The starting design, a 94-residue minibinder, sat against deoxycytidylate deaminase with two of its strands paired to a strand near the target's C-terminus. All effects on binding described here, like the structures themselves, were computed rather than measured.

Target sequence: MKIKTLVTMALAVSNESKCPSHKVGTVIVKNGRVISTGYNGTRAGGVNPDEHAINMGWAERAVDGVRLHPNHEDEYSSWANTHVIHSEMNALLYAARSGQSVDGATLVTSLSPCSNCAKHMAAAGIKKVIYHTLYSKSPEGWEKTLEDQGIEVEQYESVIDFNNYHVRVPRLPKFLTIM

Starting binder: MVYKVNSFKDFIEVVKEFIRELIKLGVKNEVLIWQIYPAGEKPEPEPTPHSPNVVKVLVEGGRYYVDVGGVVYVLDEELEIISVRSSESFKFFQ

Predicted structure:
């Protein structure tokens, strides 16, 4: 049961993110306890990424929050590369600030880590990484970096039990008239 | 159409196939109710958004919001899951 709960917690933490792109959450577990959490965002006291994107004209408000204009994604990314801290790094740094060692811990994240975070996790002594969603556009090498250090890597995307179910999807002609 | 699902992978593949059809038809804004129920049971004939065992689908602005089991999966037109949130955090389903 514990993996499902931990992945659910990482997904819940990701909801705190103010990033108009991917919202990512991380939990770090040691000795059966969550010792740290983190989501992607600017440092404490910094401007929230969604507010900054709106103020710069890079984004607009939508039903699901703040949405980047496609023609301004590169501008946002350039700014975010220097101002937004990844959820994995925020979780590692919070543990450090609170005086808690992550050596031998499990890191659970809602989105597969980038190669830069993978190097930091390995150096910090993380022994297992669990992720929910694979980011298919990530450069290769992050998983190999972890595995070469003897770190276990597991994807767990099944937070809802779909065992032995039927899904009935309406036919498109009926969809186009009335559901 | 009725699909058998035994995993998240099975479910998400049903979602992606449906989104591909919506993209082909140029559907930009729509609200849909699907049904999800245990094998061996009968679905309700006319489900509503408040019926038990439903999947609520919102199509808006090139994004696809799939609310199932208290979780909302947000997909883009490239079929990437770009966000996973609780249903409580998505007010348009509440």
């Amino acid at each position: 049961m514990k993996i499902k709960t931990l992945v659910t917690m990482a997904l819940a933490v990701s909801n705190e993110s103010k990033c108009p792109s991917h919202k990512v959450g991380t939990v770090i577990v040691k000795n059966g306890r969550v010792i740290s959490t983190g989501y992607n965002g600017t440092r404490a006291g910094g401007v929230n990424p969604d507010e900054h994107a709106i103020n710069m004209g890079w984004a607009e408000r939508a039903v699901d929050g703040v949405r980047l204009h496609p023609n301004h994604e590169d501008e946002y990314s350039s700014w975010a590369n220097t101002h937004v801290i990844h959820s994995e790094m925020n979780a590692l740094l919070y543990a450090a600030r609170s005086g808690q060692s992550v050596d031998g811990a499990t890191l659970v994240t809602s989105l597969s880590p980038c190669s830069n975070c993978a190097k930091h996790m390995a150096a910090a002594g993380i022994k297992k990484v669990i992720y929910h969603t694979l980011y298919s556009k990530s450069p290769e090498g992050w998983e190999k970096t972890l595995e070469d250090q003897g770190i276990e890597v597991e994807q767990y995307e099944s937070v809802i039990d779909f065992n032995n179910y039927h899904v009935r999807v309406p036919r498109l002609p009926k969809f186009l008239t009335i559901m | 159409m009725v699909y058998k699902v035994n995993s998240f992978k099975d479910f998400i593949e049903v979602v992606k196939e449906f989104i591909r059809e919506l993209i082909k038809l140029g559907v930009k804004n729509e609200v849909l109710i699907w049904q999800i129920y245990p094998a061996g049971e009968k679905p309700e004939p006319e489900p509503t958004p408040h019926s038990p065992n439903v999947v609520k689908v919102l199509v808006e602005g090139g994004r696809y919001y799939v609310d199932v089991g208290g979780v909302v999966y947000v997909l883009d037109e490239e079929l990437e899951i770009i966000s996973v949130r609780s249903s409580e955090s998505f007010k348009f389903f509440q």

The binder's first and second strands made backbone hydrogen bonds along target residues Asn164 to Val169, while its helix covered target Phe162, Val167, Val169 and Leu172. Its later strands reached the target around His22, Val63 and Arg67.

The first candidate combined p.Lys4Ser and p.Tyr73Ala. Binder Lys4 had rested against target His166, and Tyr73 had grazed target His132, Val159 and Ile160. The pair ranked lower than the start and was dropped. No reliable pose emerged, so lost packing from the shorter side chains is only a possible explanation.

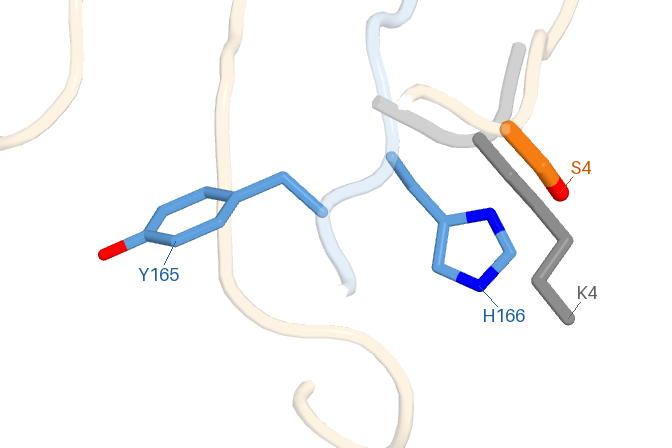
The p.Lys4Ser site, with the old side chain in gray, the new one in orange, and target Tyr165 and His166 in blue. Throughout, dashed lines are the polar contacts of just the one model drawn; the text counts only contacts that most of the models share.

On the first strand, p.Val5Ile enlarged a valine lying against target Tyr165 and Val167. It was predicted to be neutral and was not kept. Isoleucine preserved the strand pairing and also reached target Phe162, apparently adding little to an already covered patch.

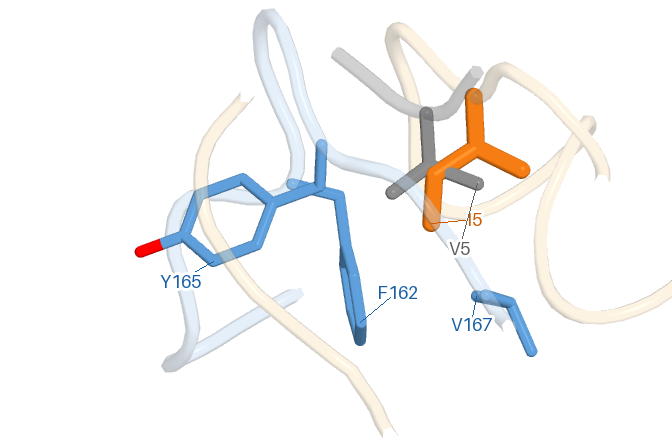
The p.Val5Ile substitution beside target Phe162, Tyr165 and Val167.

Next, p.Arg63Tyr replaced a fourth-strand arginine that formed a salt bridge with target Asp64 but lay near the positively charged target Arg67. The ranking hardly moved, and the start remained the current lead. Tyrosine still touched Arg67; losing an attraction and a repulsion together may have evened out.

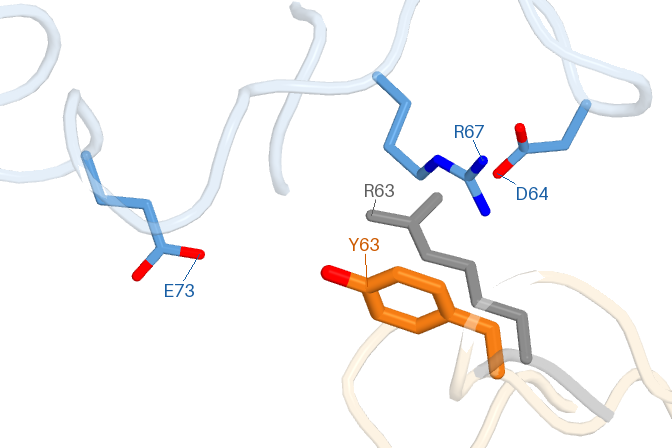
The p.Arg63Tyr substitution with target Asp64, Arg67 and Glu73.

Another candidate paired p.Gln35Val with p.Arg85Ala. Binder Gln35 had hydrogen-bonded to target Arg168, while Arg85 had touched target Asn15 and Lys23 and bonded to the backbone of target Asp64. It scored level with the start and was set aside. Valine retained the backbone pairing with Arg168, suggesting that this mattered more than the lost side-chain bonds.

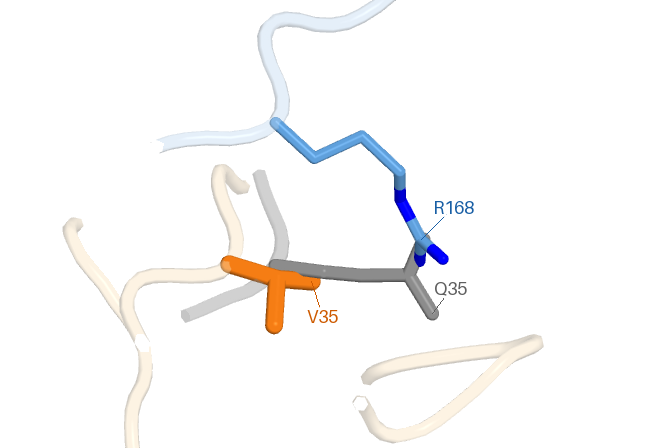
The p.Gln35Val substitution next to target Arg168.

On the sixth strand, p.Ser83Asn changed a serine with no consistent target contact. Predicted affinity increased sharply, and this became the current lead. Asparagine settled against target His22, and elsewhere binder Leu58 met target Val63 and Tyr73 engaged target His132 and Glu157. The longer side chain probably helped seat this side of the binder.

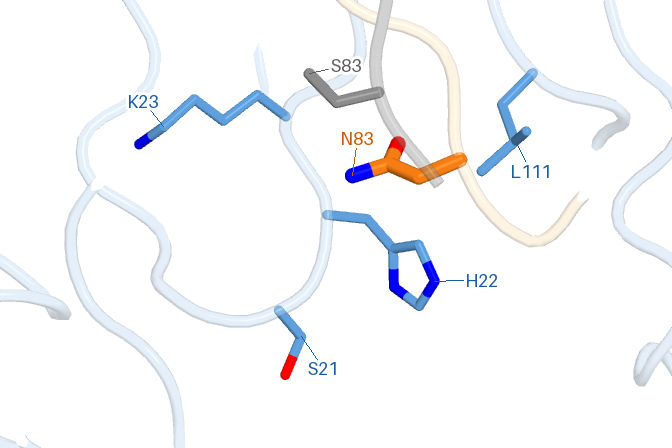
The p.Ser83Asn substitution among target Ser21, His22, Lys23 and Leu111.

The substitutions p.Leu25Tyr and p.Arg85Tyr altered a helix leucine touching target Thr177 and the arginine contacting target Lys23 and Asp64. Together they ranked about the same as the current lead, so neither was retained. Binder Tyr25 lay against target Leu176 and Met179, and Tyr85 against target Lys23 and Asp64, seemingly an even trade of contacts.

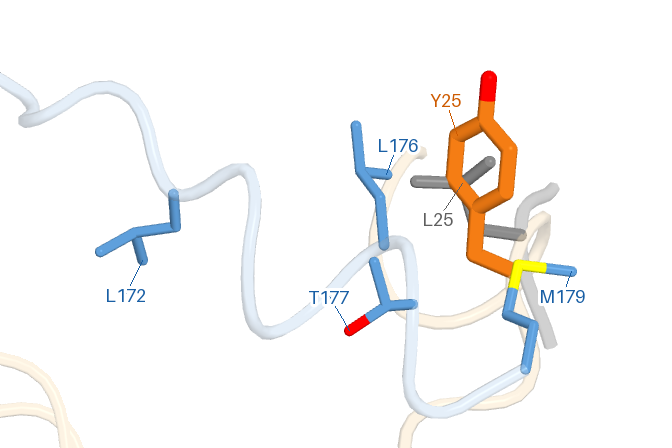
The p.Leu25Tyr substitution with target Leu172, Leu176, Thr177 and Met179.

Two aspartates came with p.Glu60Asp and p.Gly62Asp. Binder Glu60, on the third strand, had touched target Val63 and formed a salt bridge with target Arg67; the loop glycine had no stable partner. This candidate ranked higher and became the current lead. Asp60 kept both interactions, while Asp62 only brushed Arg67. Extra negative charge near that arginine may have helped, though neither substitution was tested alone.

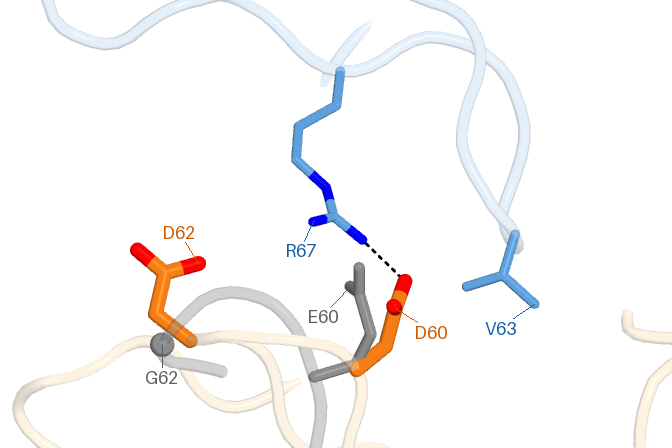
The p.Glu60Asp and p.Gly62Asp substitutions near target Val63 and Arg67.

Near the binder's N-terminus, p.Tyr3Asn was combined with p.Ser7Tyr. Tyr3 had paired with the backbone of target Val167 and leaned on target Val169, whereas Ser7 had skimmed target Phe162. The candidate scored far below the current lead and was discarded. Asn3 held no lasting contact, Tyr7 made only glancing ones, and binder Val5 lost its backbone bond to target Asn164, suggesting that the first strand had loosened.

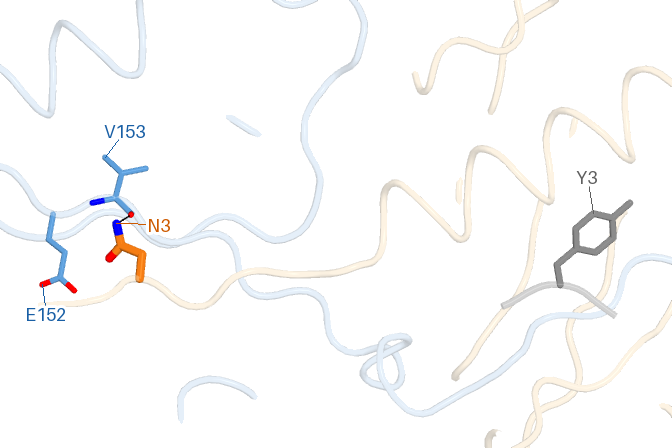
The p.Tyr3Asn site, with the old binder overlaid on the new pose, and target Glu152 and Val153.

In the fifth strand, p.Val71Glu put a charge where valine had touched target His132. Predicted affinity was essentially unchanged, and valine stayed. Glutamate hydrogen-bonded to His132 and reached target Leu11 and Val159, gains perhaps offset by the cost of partly burying a carboxylate.

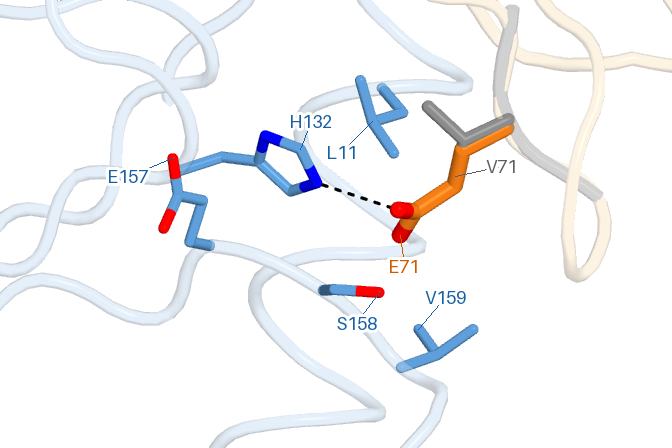
The p.Val71Glu substitution amid target Leu11, His132, Glu157, Ser158 and Val159.

The second strand received p.Ile33Trp and p.Pro38Met, where isoleucine had just reached target Pro170 and proline had rested on target Tyr165. This pair ranked worse and was left behind. The new residues made similar contacts, but binder Ile36 lost touch with target Phe162, possibly reflecting a shift in the strand.

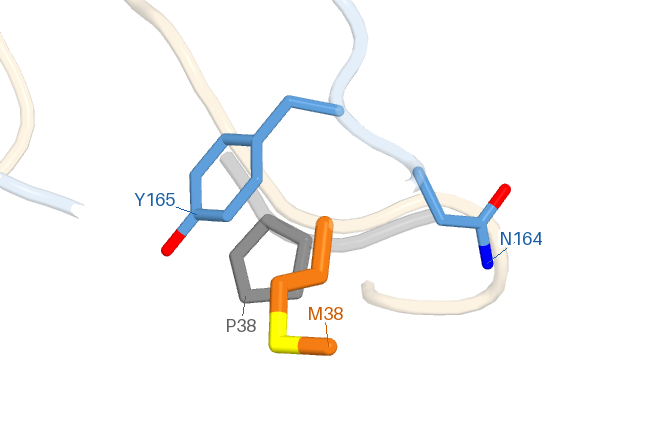
The p.Pro38Met substitution beside target Asn164 and Tyr165.

With p.Tyr37Arg and p.Leu58Ile, the residues replaced were a tyrosine paired with and lying against target His166, and a leucine touching target Val63. Predicted affinity decreased steeply, leaving the current lead in place. Arg37 kept the His166 contacts, but Ile58 lost Val63, and binder Ile36 again left target Phe162. Poorer packing or a positive charge near target Arg168 could have been responsible.

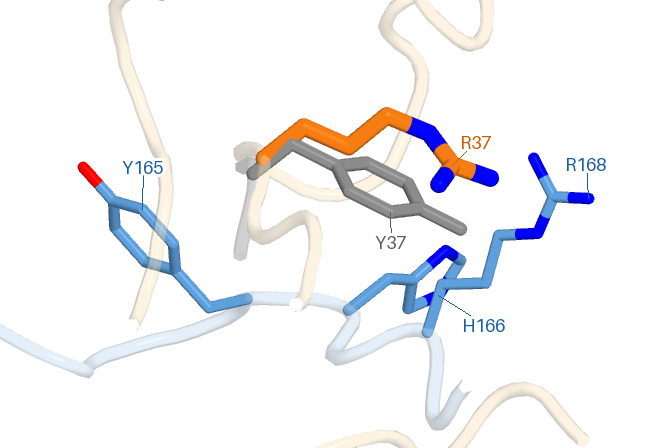
The p.Tyr37Arg substitution with target Tyr165, His166 and Arg168.

Then came p.Trp34Met and p.Ser89Ala. The second-strand tryptophan had covered target Val167, Val169 and Pro170, and the loop serine had hydrogen-bonded to target Asn15. The combination scored above the current lead and replaced it. Met34 retained only Pro170 and Ala89 scarcely met Asn15, but binder Val14, Phe18 and Leu25 gained contacts with target Val167, Pro170 and Leu172, respectively. Removing the bulky ring may have let the helix resettle, although the two effects could not be separated.

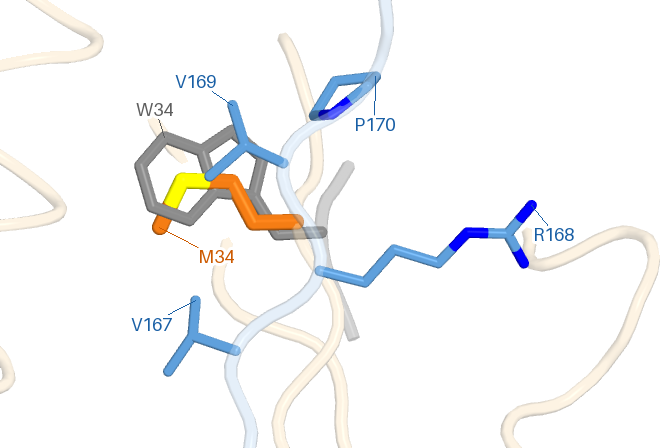
The p.Trp34Met substitution along target Val167, Arg168, Val169 and Pro170.

Back on the sixth strand, p.Val84His replaced a valine nestled among target Leu11, Ser110 and Thr133. It was predicted to be strongly deleterious and was rejected. Histidine formed hydrogen bonds to target Ser110 and the backbone of target Lys23, but lost Thr133. A larger, polar ring probably fitted this site poorly despite the new bonds.

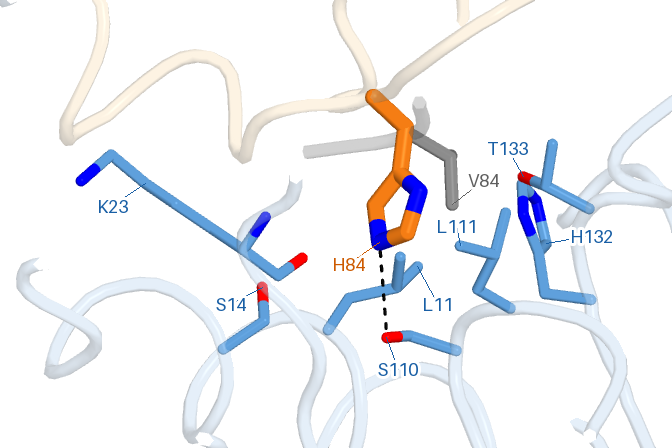
The p.Val84His substitution among target residues including Leu11, Lys23, Ser110, Leu111 and Thr133.

In p.Phe18Tyr and p.Ile82Val, the old phenylalanine had contacted target Val169, Pro170 and Leu172, and the isoleucine had bonded through its backbone to target His22 while touching target Tyr135 and Lys137. The candidate ranked roughly even with the current lead and was not adopted. Tyr18 gave up Leu172 and Val82 kept its partners, so both sites appeared to tolerate similar side chains.

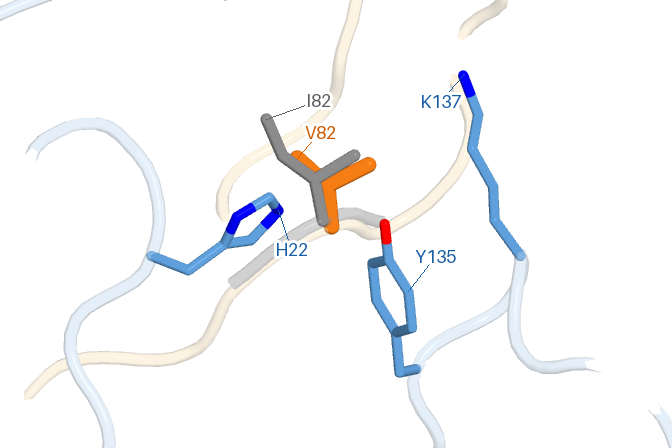
The p.Ile82Val substitution with target His22, Tyr135 and Lys137.

The substitution p.Val5Ile returned alongside p.Asn83Ser, altering the valine on target Tyr165 and Val167 and the asparagine on target His22. This candidate ranked far lower and was dropped. Ile5 again reached target Phe162, while Ser83 merely grazed target Lys23 and binder Ile81 lost its hydrogen bonds to target Ser136. Since p.Val5Ile alone had been neutral earlier, losing Asn83 was the likely cause.

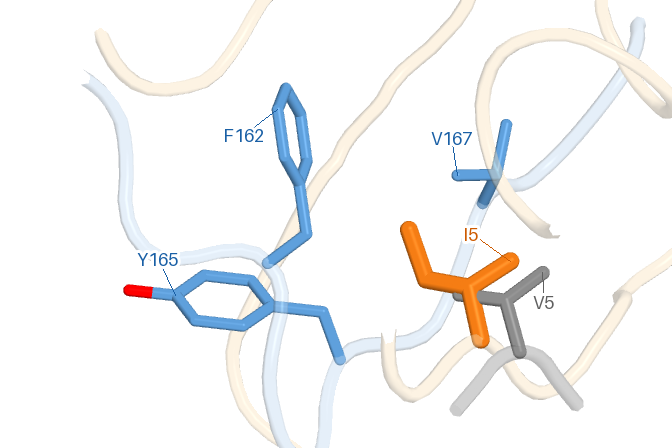
The p.Val5Ile substitution against target Phe162, Tyr165 and Val167.

The best design carried p.Trp34Met, p.Glu60Asp, p.Gly62Asp, p.Ser83Asn and p.Ser89Ala. It ranked far higher than the start, with a confidently predicted interface.

Final binder: MVYKVNSFKDFIEVVKEFIRELIKLGVKNEVLIMQIYPAGEKPEPEPTPHSPNVVKVLVDGDRYYVDVGGVVYVLDEELEIINVRSSEAFKFFQ

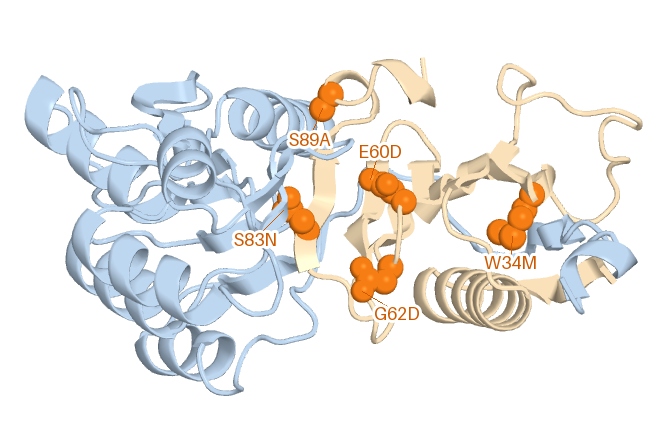
The whole final complex, with the target in pale blue, the binder in pale orange, and side chains that differ from the start as orange spheres.

For this target, the predictions favored a binder whose positions 1, 3, 5, 35, 37 and 39 pair with the backbone of target Asn164 to Val169, backed by hydrophobic helix residues. Asparagine at binder position 83, against target His22, was the clearest single gain, and neighboring position 84 preferred compact, nonpolar valine to histidine. Aspartates at 60 and 62 near target Arg67 were favored as a pair, as were Met34 and Ala89.

The predictions also favored keeping binder Tyr3, Lys4, Tyr37, Pro38, Leu58 and Tyr73, although each was changed only alongside another residue. Positions 5, 63 and 71 accepted the alternatives tried without benefit. The changes to avoid appeared to be those that loosen the strand pairing, shorten Asn83 to serine, or trade snug nonpolar packing at position 84 for extra hydrogen bonds.